Q: The target is S-adenosylmethionine decarboxylase proenzyme from Myxococcota.

Target sequence: MVGTRGRHLVVEYHGCKSTHLDDQAFIRELLCEAAEAAGATVLAVHVHGFEPQGVAGVAVLAESHLSIHTWPEVGYVAADLYTCGDCVPQRAHDVLVAALQAQRCEVMELARGVPGGERSLGLVRLHTENLEPPRVFSRPVAVSEVASADQPEAADARADEAASSASRSRS

Starting nanobody, numbered sequentially along the chain: QVQLQESGGGLVQPGGSLRLSCAASGDISSINFMGWYRQSPGKQRELVATISKKGRAFHVYSVKGRFTISRENAKNAWYLQMNSLKPEDTGVYYCHAGLGAPYDSWGQGTQVTVSS

Structure prediction before any mutation:
């Protein structure tokens, strides 16, 4: 059976303190390192620098792709971490968190290419990772708004067992 | 198969230092990524630092300037030097080797406790 099943992380990196967000060589090598951490094989990497600043990059993998786009002026990075086969895109995300010096992440996990059902696309979870909470009350009033007032953790309540088992599978 | 053995955890006062060590054995040629993770009480296991096969190290923001990951290729070992320890650094620290999918390899964990 040809395996089309993949895992796709769509990630927002906020408060990135790295001074290399506009460094094309840094981003090129970072994509390679993230791909290797996920167990993927890099076939090609392309990066492009923008005026006045910012970098877009794509790593073409034997197993799909990684992509990144940086906004150095606000410390924001958007990424797609898409792999098929036995790769673990969470490990690519781990590398990016450290390398970008991210303080907060929003992660959407998707199942892609799932065979044999009505849908080949599925939302696995959407959650926030607070990596270093600000020391002042930066409770962003608008963002903790209505829909998820009680929160990422509370929002996972229904999928508690499934989501937490996925989270704990690292051990 | 890769086996990881951690050492160096313990109890230390705030401001103190510890050095964690991880030794790898078995099919070490399959290791493409190395790191340290920690699990604080009531939280999920989180990355602390990683180091690539080429030796490029990254540390999460919360430990920048205080912790340093390093590796010693001749011994198939990597280390986490932890300085200026704070109570929020308390947790179980896990050595990690990325072998590619589907398997990560993890150590048993070593307890680090920072309290007066």
């Amino acid at each position: 059976m040809v395996g089309t099943r993949g895992r796709h992380l769509v990630v927002e990196y906020h408060g990135c303190k790295s001074t290399h967000l506009d460094d094309q060589a840094f981003i090129r090598e970072l994509l390679c390192e993230a791909a290797e951490a996920a167990g993927a094989t890099v076939l090609a990497v392309h990066v492009h620098g923008f005026e006045p600043q910012g970098v877009a990059g794509v790593a073409v993998l034997a197993e799909s792709h990684l992509s990144i786009h940086t906004w150095p002026e606000v410390g924001y990075v958007a990424a797609d971490l898409y792999t098929c086969g036995d790769c673990v895109p969470q490990r690519a995300h781990d590398v990016l968190v450290a390398a970008l010096q991210a303080q907060r992440c929003e992660v959407m996990e998707l199942a892609r290419g799932v065979p044999g059902g009505e849908r080949s696309l599925g939302l696995v979870r959407l959650h926030t990772e607070n990596l270093e909470p600000p020391r002042v009350f930066s409770r962003p009033v608008a963002v903790s708004e209505v829909a998820s007032a009680d929160q990422p953790e509370a929002a996972d309540a229904r999928a508690d067992e499934a989501a937490s088992s996925a989270s704990r599978s690292r051990s | 198969q890769v086996q990881l053995q951690e050492s160096g955890g313990g109890l230390v006062q705030p401001g103190g230092s510890l050095r964690l060590s991880c030794a790898a054995s078995g099919d070490i040629s399959s290791i493409n990524f190395m790191g340290w993770y920690r699990q604080s009480p009531g939280k999920q296991r989180e990355l602390v630092a990683t180091i690539s096969k080429k030796g490029r190290a990254f540390h999460v923001y919360s430990v920048k300037g205080r912790f340093t990951i390093s590796r010693e290729n001749a011994k198939n070992a990597w280390y986490l030097q932890m300085n200026s320890l704070k109570p929020e650094d308390t947790g179980v620290y896990y050595c990690h080797a990325g072998l590619g999918a589907p398997y990560d390899s993890w150590g048993q964990g070593t307890q680090v406790t920072v309290s007066s």

A: All structures and binding outcomes here are computational estimates, and none has been measured.

Q: What does Gly98Ile in the binder's CDR3 do?

A: The variant ranks far worse and yields no reliable pose. Gly98 makes no steady target contact, so lost contacts don't explain this. A branched side chain may crowd or stiffen the loop.

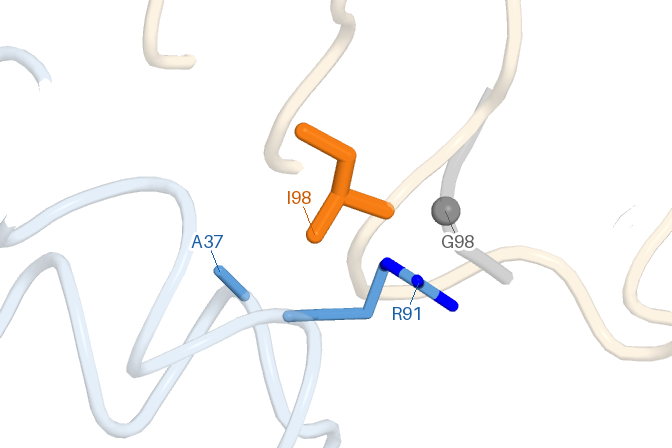
Gly98Ile is overlaid on the earlier pose, with the old residue gray, the new one orange, and target Ala37 and Arg91 blue. Here and below, any dashes link polar atoms that lie close in one sampled model; the text counts only contacts that most of the models share.

Q: How about Arg56Ser in CDR2?

A: Predicted affinity falls sharply. Arg56 lies against target Phe26, Glu29 and Glu33, forming a salt bridge with Glu33. With serine the complex cannot be placed confidently, probably because it lacks both the reach and the charge for this acidic helix.

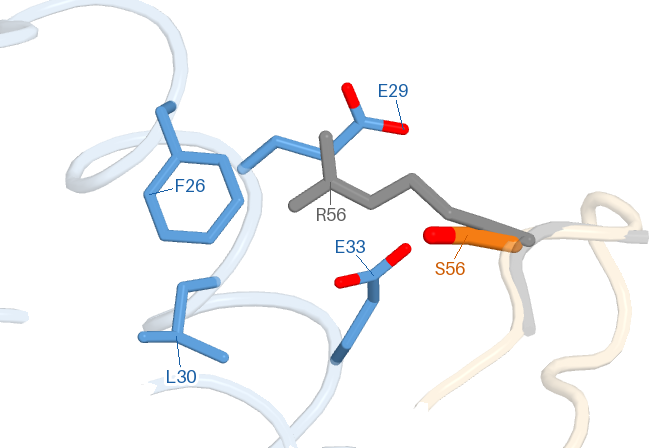
Arg56Ser is overlaid on the earlier pose near target Phe26, Glu29 and Glu33.

Q: And Phe58Leu in CDR2 together with Ala101Tyr in CDR3?

A: The pair comes out far behind in the prediction. Binder Phe58 nestles among target Phe26, Leu30, Glu33, Val95, Ala98 and Ala99, whereas leucine keeps only the alanines. Binder Tyr101 retains target Asp86 but loses Cys87, and the pose moves. Poorer filling of the pocket at 58 is a plausible cause, though either replacement could be responsible.

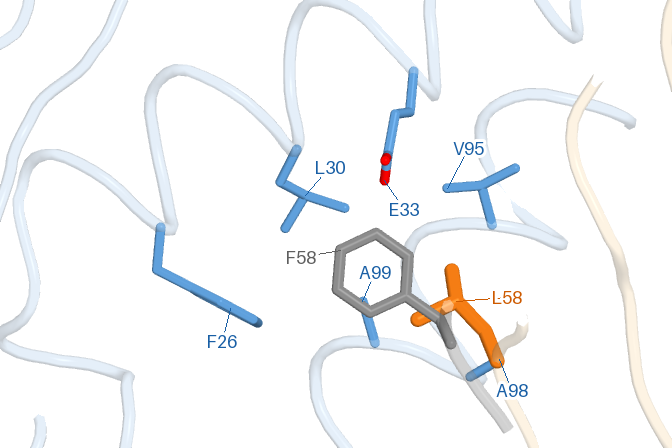
Phe58Leu is shown with target Phe26, Leu30, Val95 and Ala98.

Q: What follows from Phe33Thr in CDR1 with Asp104Phe in CDR3?

A: This variant is predicted to bind much worse, and its placement is uncertain. Binder Phe33 covers target Ala37 and Val95, while binder Asp104 forms a salt bridge with target Arg91. One replacement shrinks a hydrophobic contact and the other removes a charge, and their effects cannot be separated.

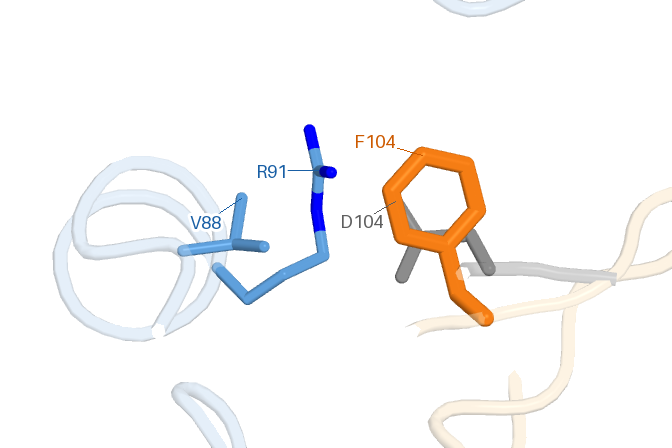
Asp104Phe is overlaid on the earlier pose near target Val88 and Arg91.

Q: How does Asn32Asp in CDR1 fare?

A: It is computed to be strongly unfavorable, with no dependable pose. Binder Asn32 only grazes target Glu36. Aspartate is nearly the same size, so repulsion from that glutamate may contribute.

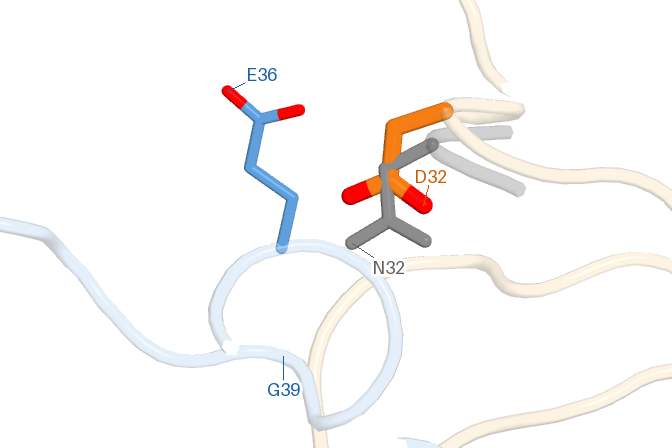
Asn32Asp is overlaid on the earlier pose near target Glu36 and Gly39.

Q: What about Phe58Asp?

A: It ranks far worse, and no convincing complex emerges. The binder gives up a ring that fits a mostly hydrophobic pocket. A carboxylate there would probably be costly to bury, especially beside target Glu33.

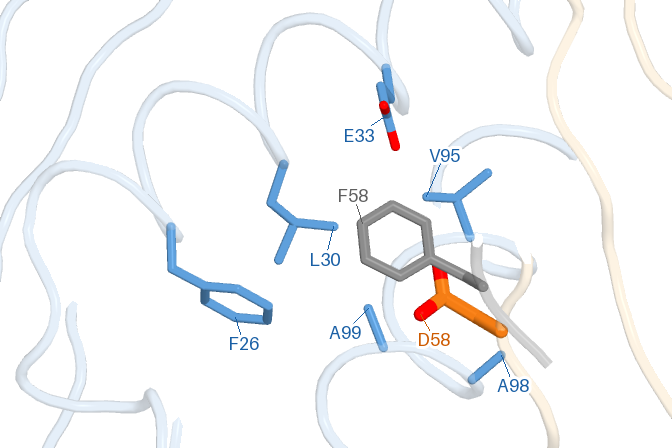
Phe58Asp is shown with target Phe26, Leu30, Glu33 and Val95.

Q: What happens with Asn32Tyr?

A: Predicted affinity falls steeply and the pose is unresolved. Asparagine's light touch on target Glu36 hardly explains so large a loss. Since both a charge and a bulky ring fare badly, the binder may need something small and neutral here.

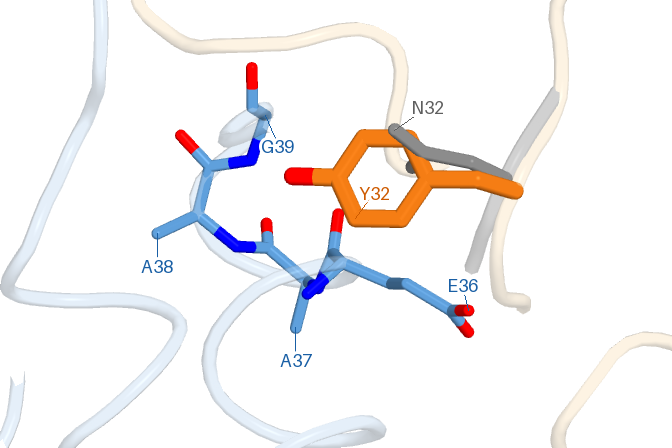
Asn32Tyr is overlaid on the earlier pose near target Glu36, Ala37 and Gly39.

Q: And His59Leu in CDR2 with Asp104Asn?

A: They come out well behind in the prediction, without a trustworthy pose. Binder His59 makes a backbone hydrogen bond to target Gln101, which leucine could in principle keep. Asparagine at 104 cannot form the salt bridge with target Arg91. That loss is a suspect in both variants altering Asp104, but neither isolates it.

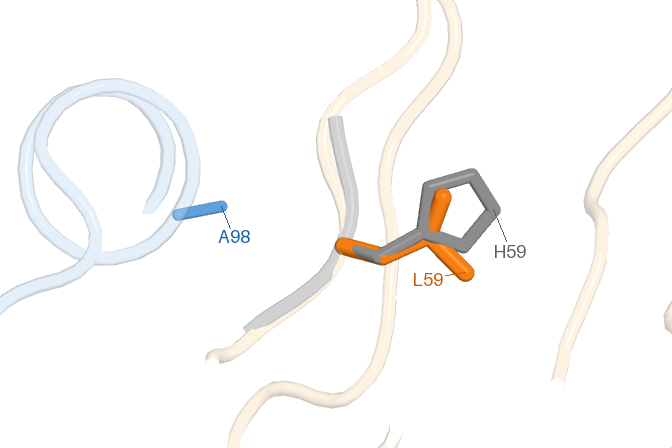
His59Leu is overlaid on the earlier pose near target Ala98.

Q: What does Phe58His do?

A: It ranks better and becomes the current lead. Histidine keeps target Phe26, Ala98 and Ala99, gives up Leu30 and Val95, and hydrogen-bonds to Glu33. Binder Ser52 now touches Glu33 too. A ring with a polar edge seems to suit a hydrophobic pocket with an acidic rim.

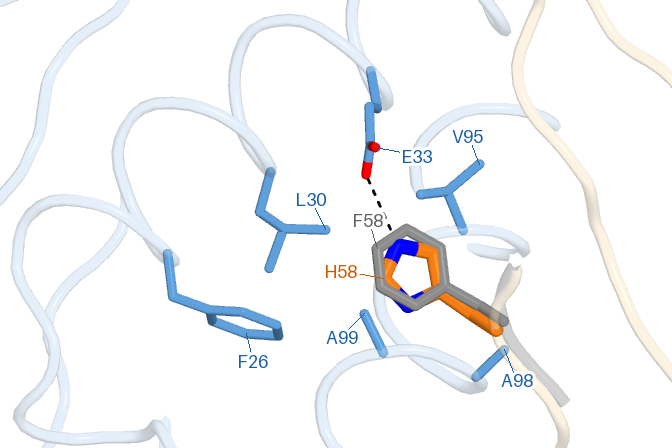
Phe58His is shown with target Phe26, Glu33, Ala98 and Ala99.

Q: How about Phe33Lys?

A: The variant is predicted to bind far worse than the current lead and has no credible pose. The binder's ring rests on target Ala37 and Val95, a nonpolar surface likely to suit lysine poorly. Together with the threonine variant, this suggests a need for hydrophobic bulk.

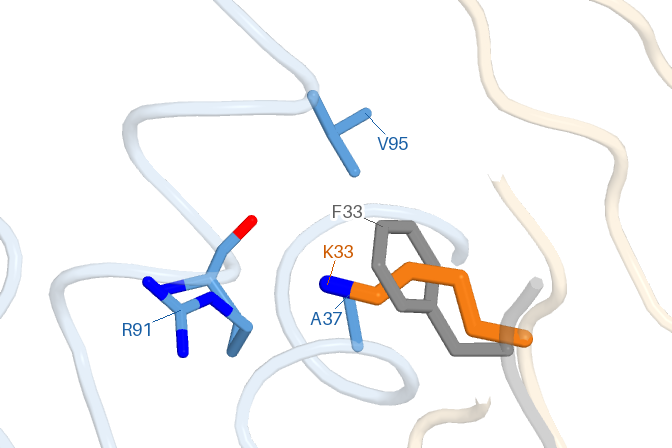
Phe33Lys is overlaid on the earlier pose near target Ala37, Arg91 and Val95.

Q: What comes of Ser52Thr with His58Tyr, both in CDR2?

A: Predicted affinity rises, and both pass into the current lead. Binder Thr52 adds a hydrogen bond to serine's contact with target Glu33. Tyr58 keeps the hydrogen bond to Glu33 and the contacts with Ala98 and Ala99, and it packs against Glu33 and Val95 while losing Phe26.

Elsewhere, binder Leu99 gains a backbone hydrogen bond to target Arg91, and binder Arg56 loses touch with target Glu29. Two hydroxyls engaging Glu33 may explain the gain, but neither replacement can claim it alone.

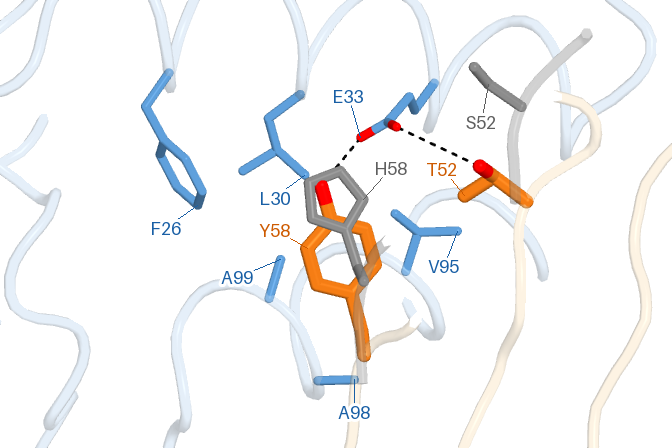
His58Tyr and Ser52Thr are shown with target Glu33, Val95, Ala98 and Ala99.

Q: And Ala101Met with Tyr103Leu in CDR3?

A: This ranks worse, so the current lead stays. Binder position 101 trades contact with target Cys87 for a backbone hydrogen bond to target Arg91. Position 103 loses its own backbone bond to Arg91 and merely brushes it. The pose shifts, suggesting that the loop settles less well, though which replacement causes this is unclear.

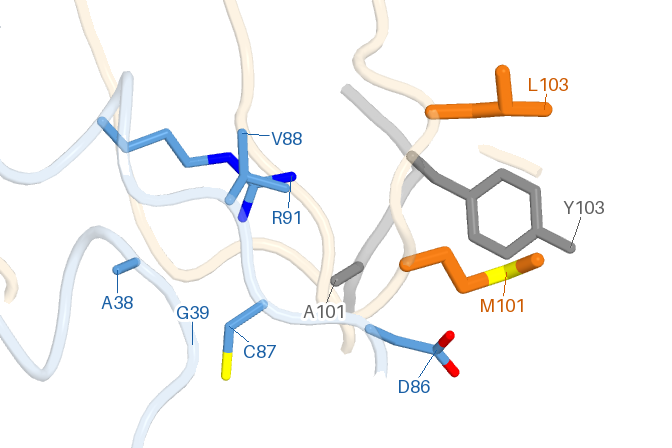
Ala101Met and Tyr103Leu are shown with target Asp86, Cys87 and Arg91.

Q: What about Gly98Ile combined with Tyr103Gly?

A: The variant ranks about level, and the current lead is unchanged. Where binder Gly98 only grazes target Arg91, isoleucine packs against it and Ala37. Binder Gly103 loses the backbone bond to Arg91.

As the pose moves, binder Phe33, Arg56 and Asp104 gain contacts with target Glu36, Glu29 and Arg91, respectively. Meanwhile binder Phe33 leaves target Val95, Tyr37 stops packing on Asp94, and Leu99 loses its bond to Arg91. Gains and losses may cancel. Isoleucine's earlier penalty thus seems to depend on context, perhaps on Tyr103 or the CDR2 replacements made since.

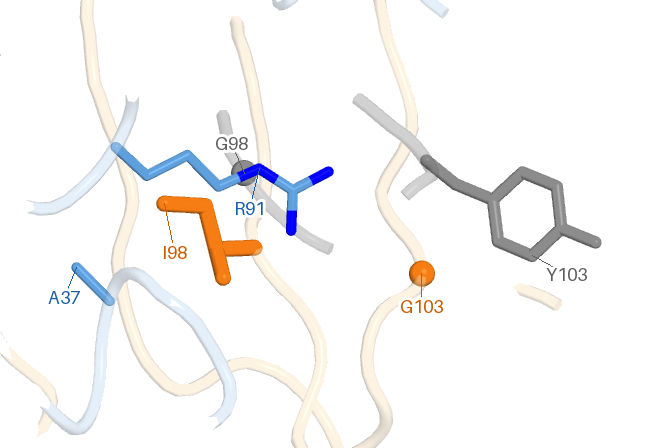
Gly98Ile and Tyr103Gly are shown with target Ala37 and Arg91.

Q: How does Leu99Glu in CDR3 fare?

A: Predicted affinity is essentially unchanged, and it is not carried forward. Despite a shift in pose, binder Glu99 makes the same backbone hydrogen bond to target Arg91 as leucine. A main-chain contact may leave the side chain fairly free to vary.

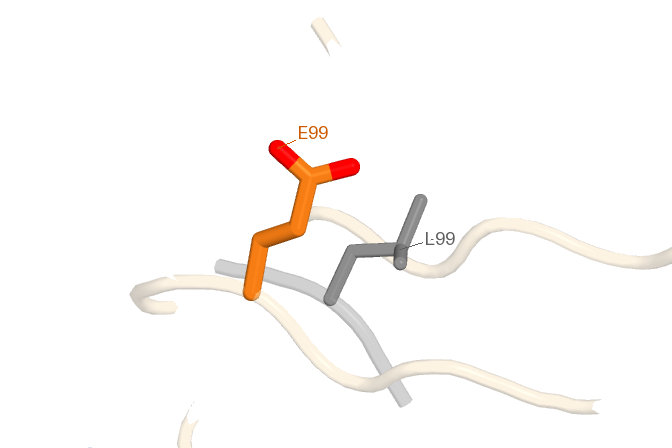
Leu99Glu is shown with no target residue near enough to draw.

Q: What do Lys54Arg in CDR2 and Ser105Tyr in CDR3 do?

A: They come out ahead in the prediction and join the current lead. Binder Lys54 has a salt bridge with target Glu29. Arginine bridges both Glu29 and Glu36 while lying along Glu29, Cys32 and Glu33, and binder Tyr58 gains contact with target Leu30.

Neither residue at binder position 105 touches the target steadily. Arginine's broad charged tip on the acidic helix is the likelier explanation, although an indirect effect of Tyr105 remains possible.

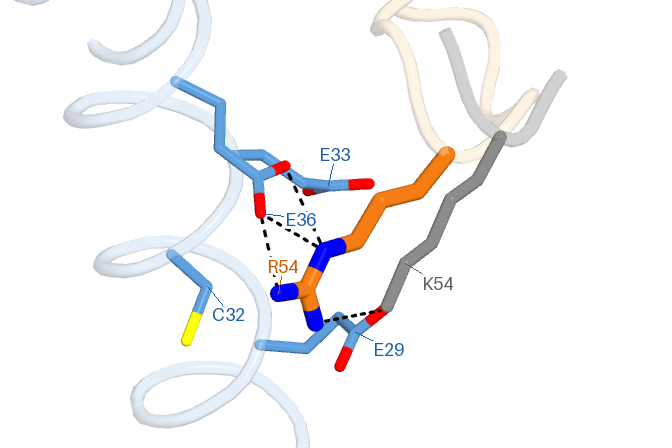
Lys54Arg is shown with target Glu29, Cys32, Glu33 and Glu36.

Q: And Tyr58Phe with Pro102Gly in CDR3?

A: The pair is computed to be roughly neutral, so the current lead stands. Binder Phe58 keeps target Phe26, Leu30, Ala98 and Ala99 but loses Val95 and Glu33, including the hydrogen bond. Binder Gly102 swaps proline's packing on target Asp86 for a hydrogen bond between the backbones. Either that compensates, or the hydroxyl matters little with Thr52 and Arg54 present.

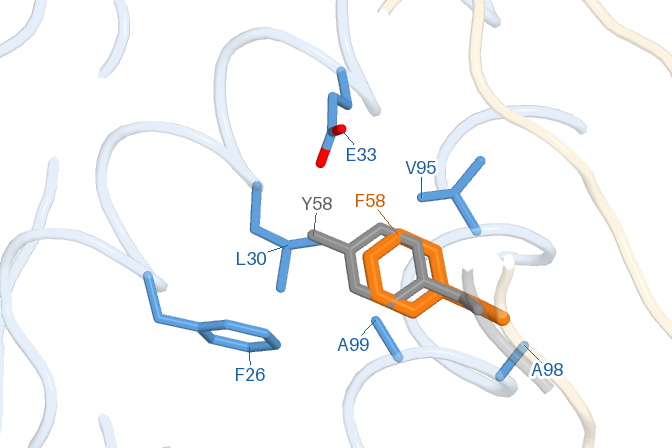
Tyr58Phe is shown with target Phe26, Leu30, Glu33 and Val95.

Q: What does Tyr103Asp do?

A: It ranks about the same and is not kept. The pose shifts, but binder Asp103 preserves the backbone hydrogen bond to target Arg91. No salt bridge appears, which may be why the added charge brings no predicted benefit.

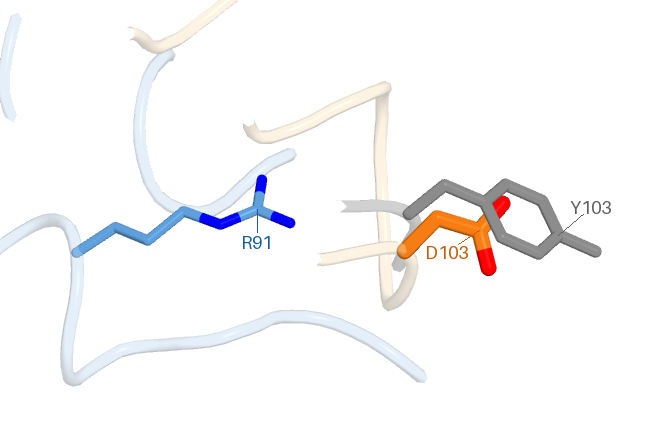
Tyr103Asp is shown with target Arg91.

Q: Which design ranks best overall?

A: The one carrying Ser52Thr, Lys54Arg, Phe58Tyr and Ser105Tyr. It ranks far better than the start, and its interface is predicted with confidence.

Final sequence: QVQLQESGGGLVQPGGSLRLSCAASGDISSINFMGWYRQSPGKQRELVATITKRGRAYHVYSVKGRFTISRENAKNAWYLQMNSLKPEDTGVYYCHAGLGAPYDYWGQGTQVTVSS

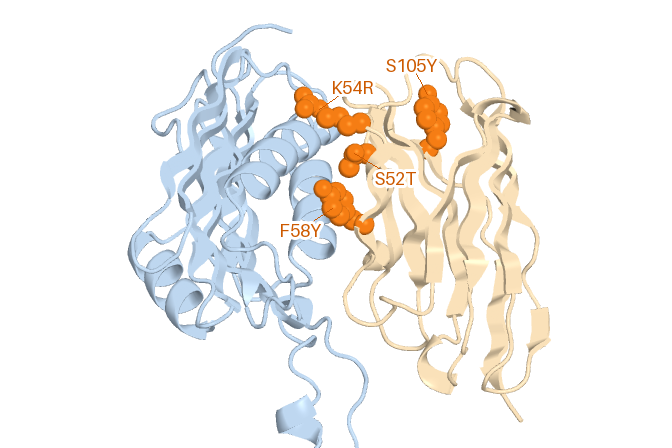
The final complex shows the target in pale blue, the binder in pale orange, and side chains differing from the start as orange spheres.

Q: What does this target want from a binder?

A: The predictions favor positive charge and hydrogen-bond donors along the target's acidic helix. Binder Arg54 and Arg56 pair with target Glu29, Glu33 and Glu36, while Thr52 bonds to Glu33. Binder position 58 does best with an aromatic ring in the pocket lined by target Phe26, Leu30, Val95, Ala98 and Ala99, and a polar edge can help.

They also favor keeping hydrophobic binder Phe33 over target Ala37 and Val95, along with small, neutral Asn32, which in the final model hydrogen-bonds to target Arg91 and the Glu36 backbone. Binder Asp104 pairs with Arg91 and looks worth keeping, though it is never changed alone. Framework Tyr37 and Leu47 meet target Asp94, but their importance is untested. Binder positions 99 and 103 each tolerate an acid without gain.

The predictions argue against shortening binder Arg56, putting an acid at 32 or 58, placing lysine at 33, or adding bulk at 32. Bulk at 98 is risky and depends on context, and both variants that enlarge binder Ala101 rank worse, though each carries a second replacement.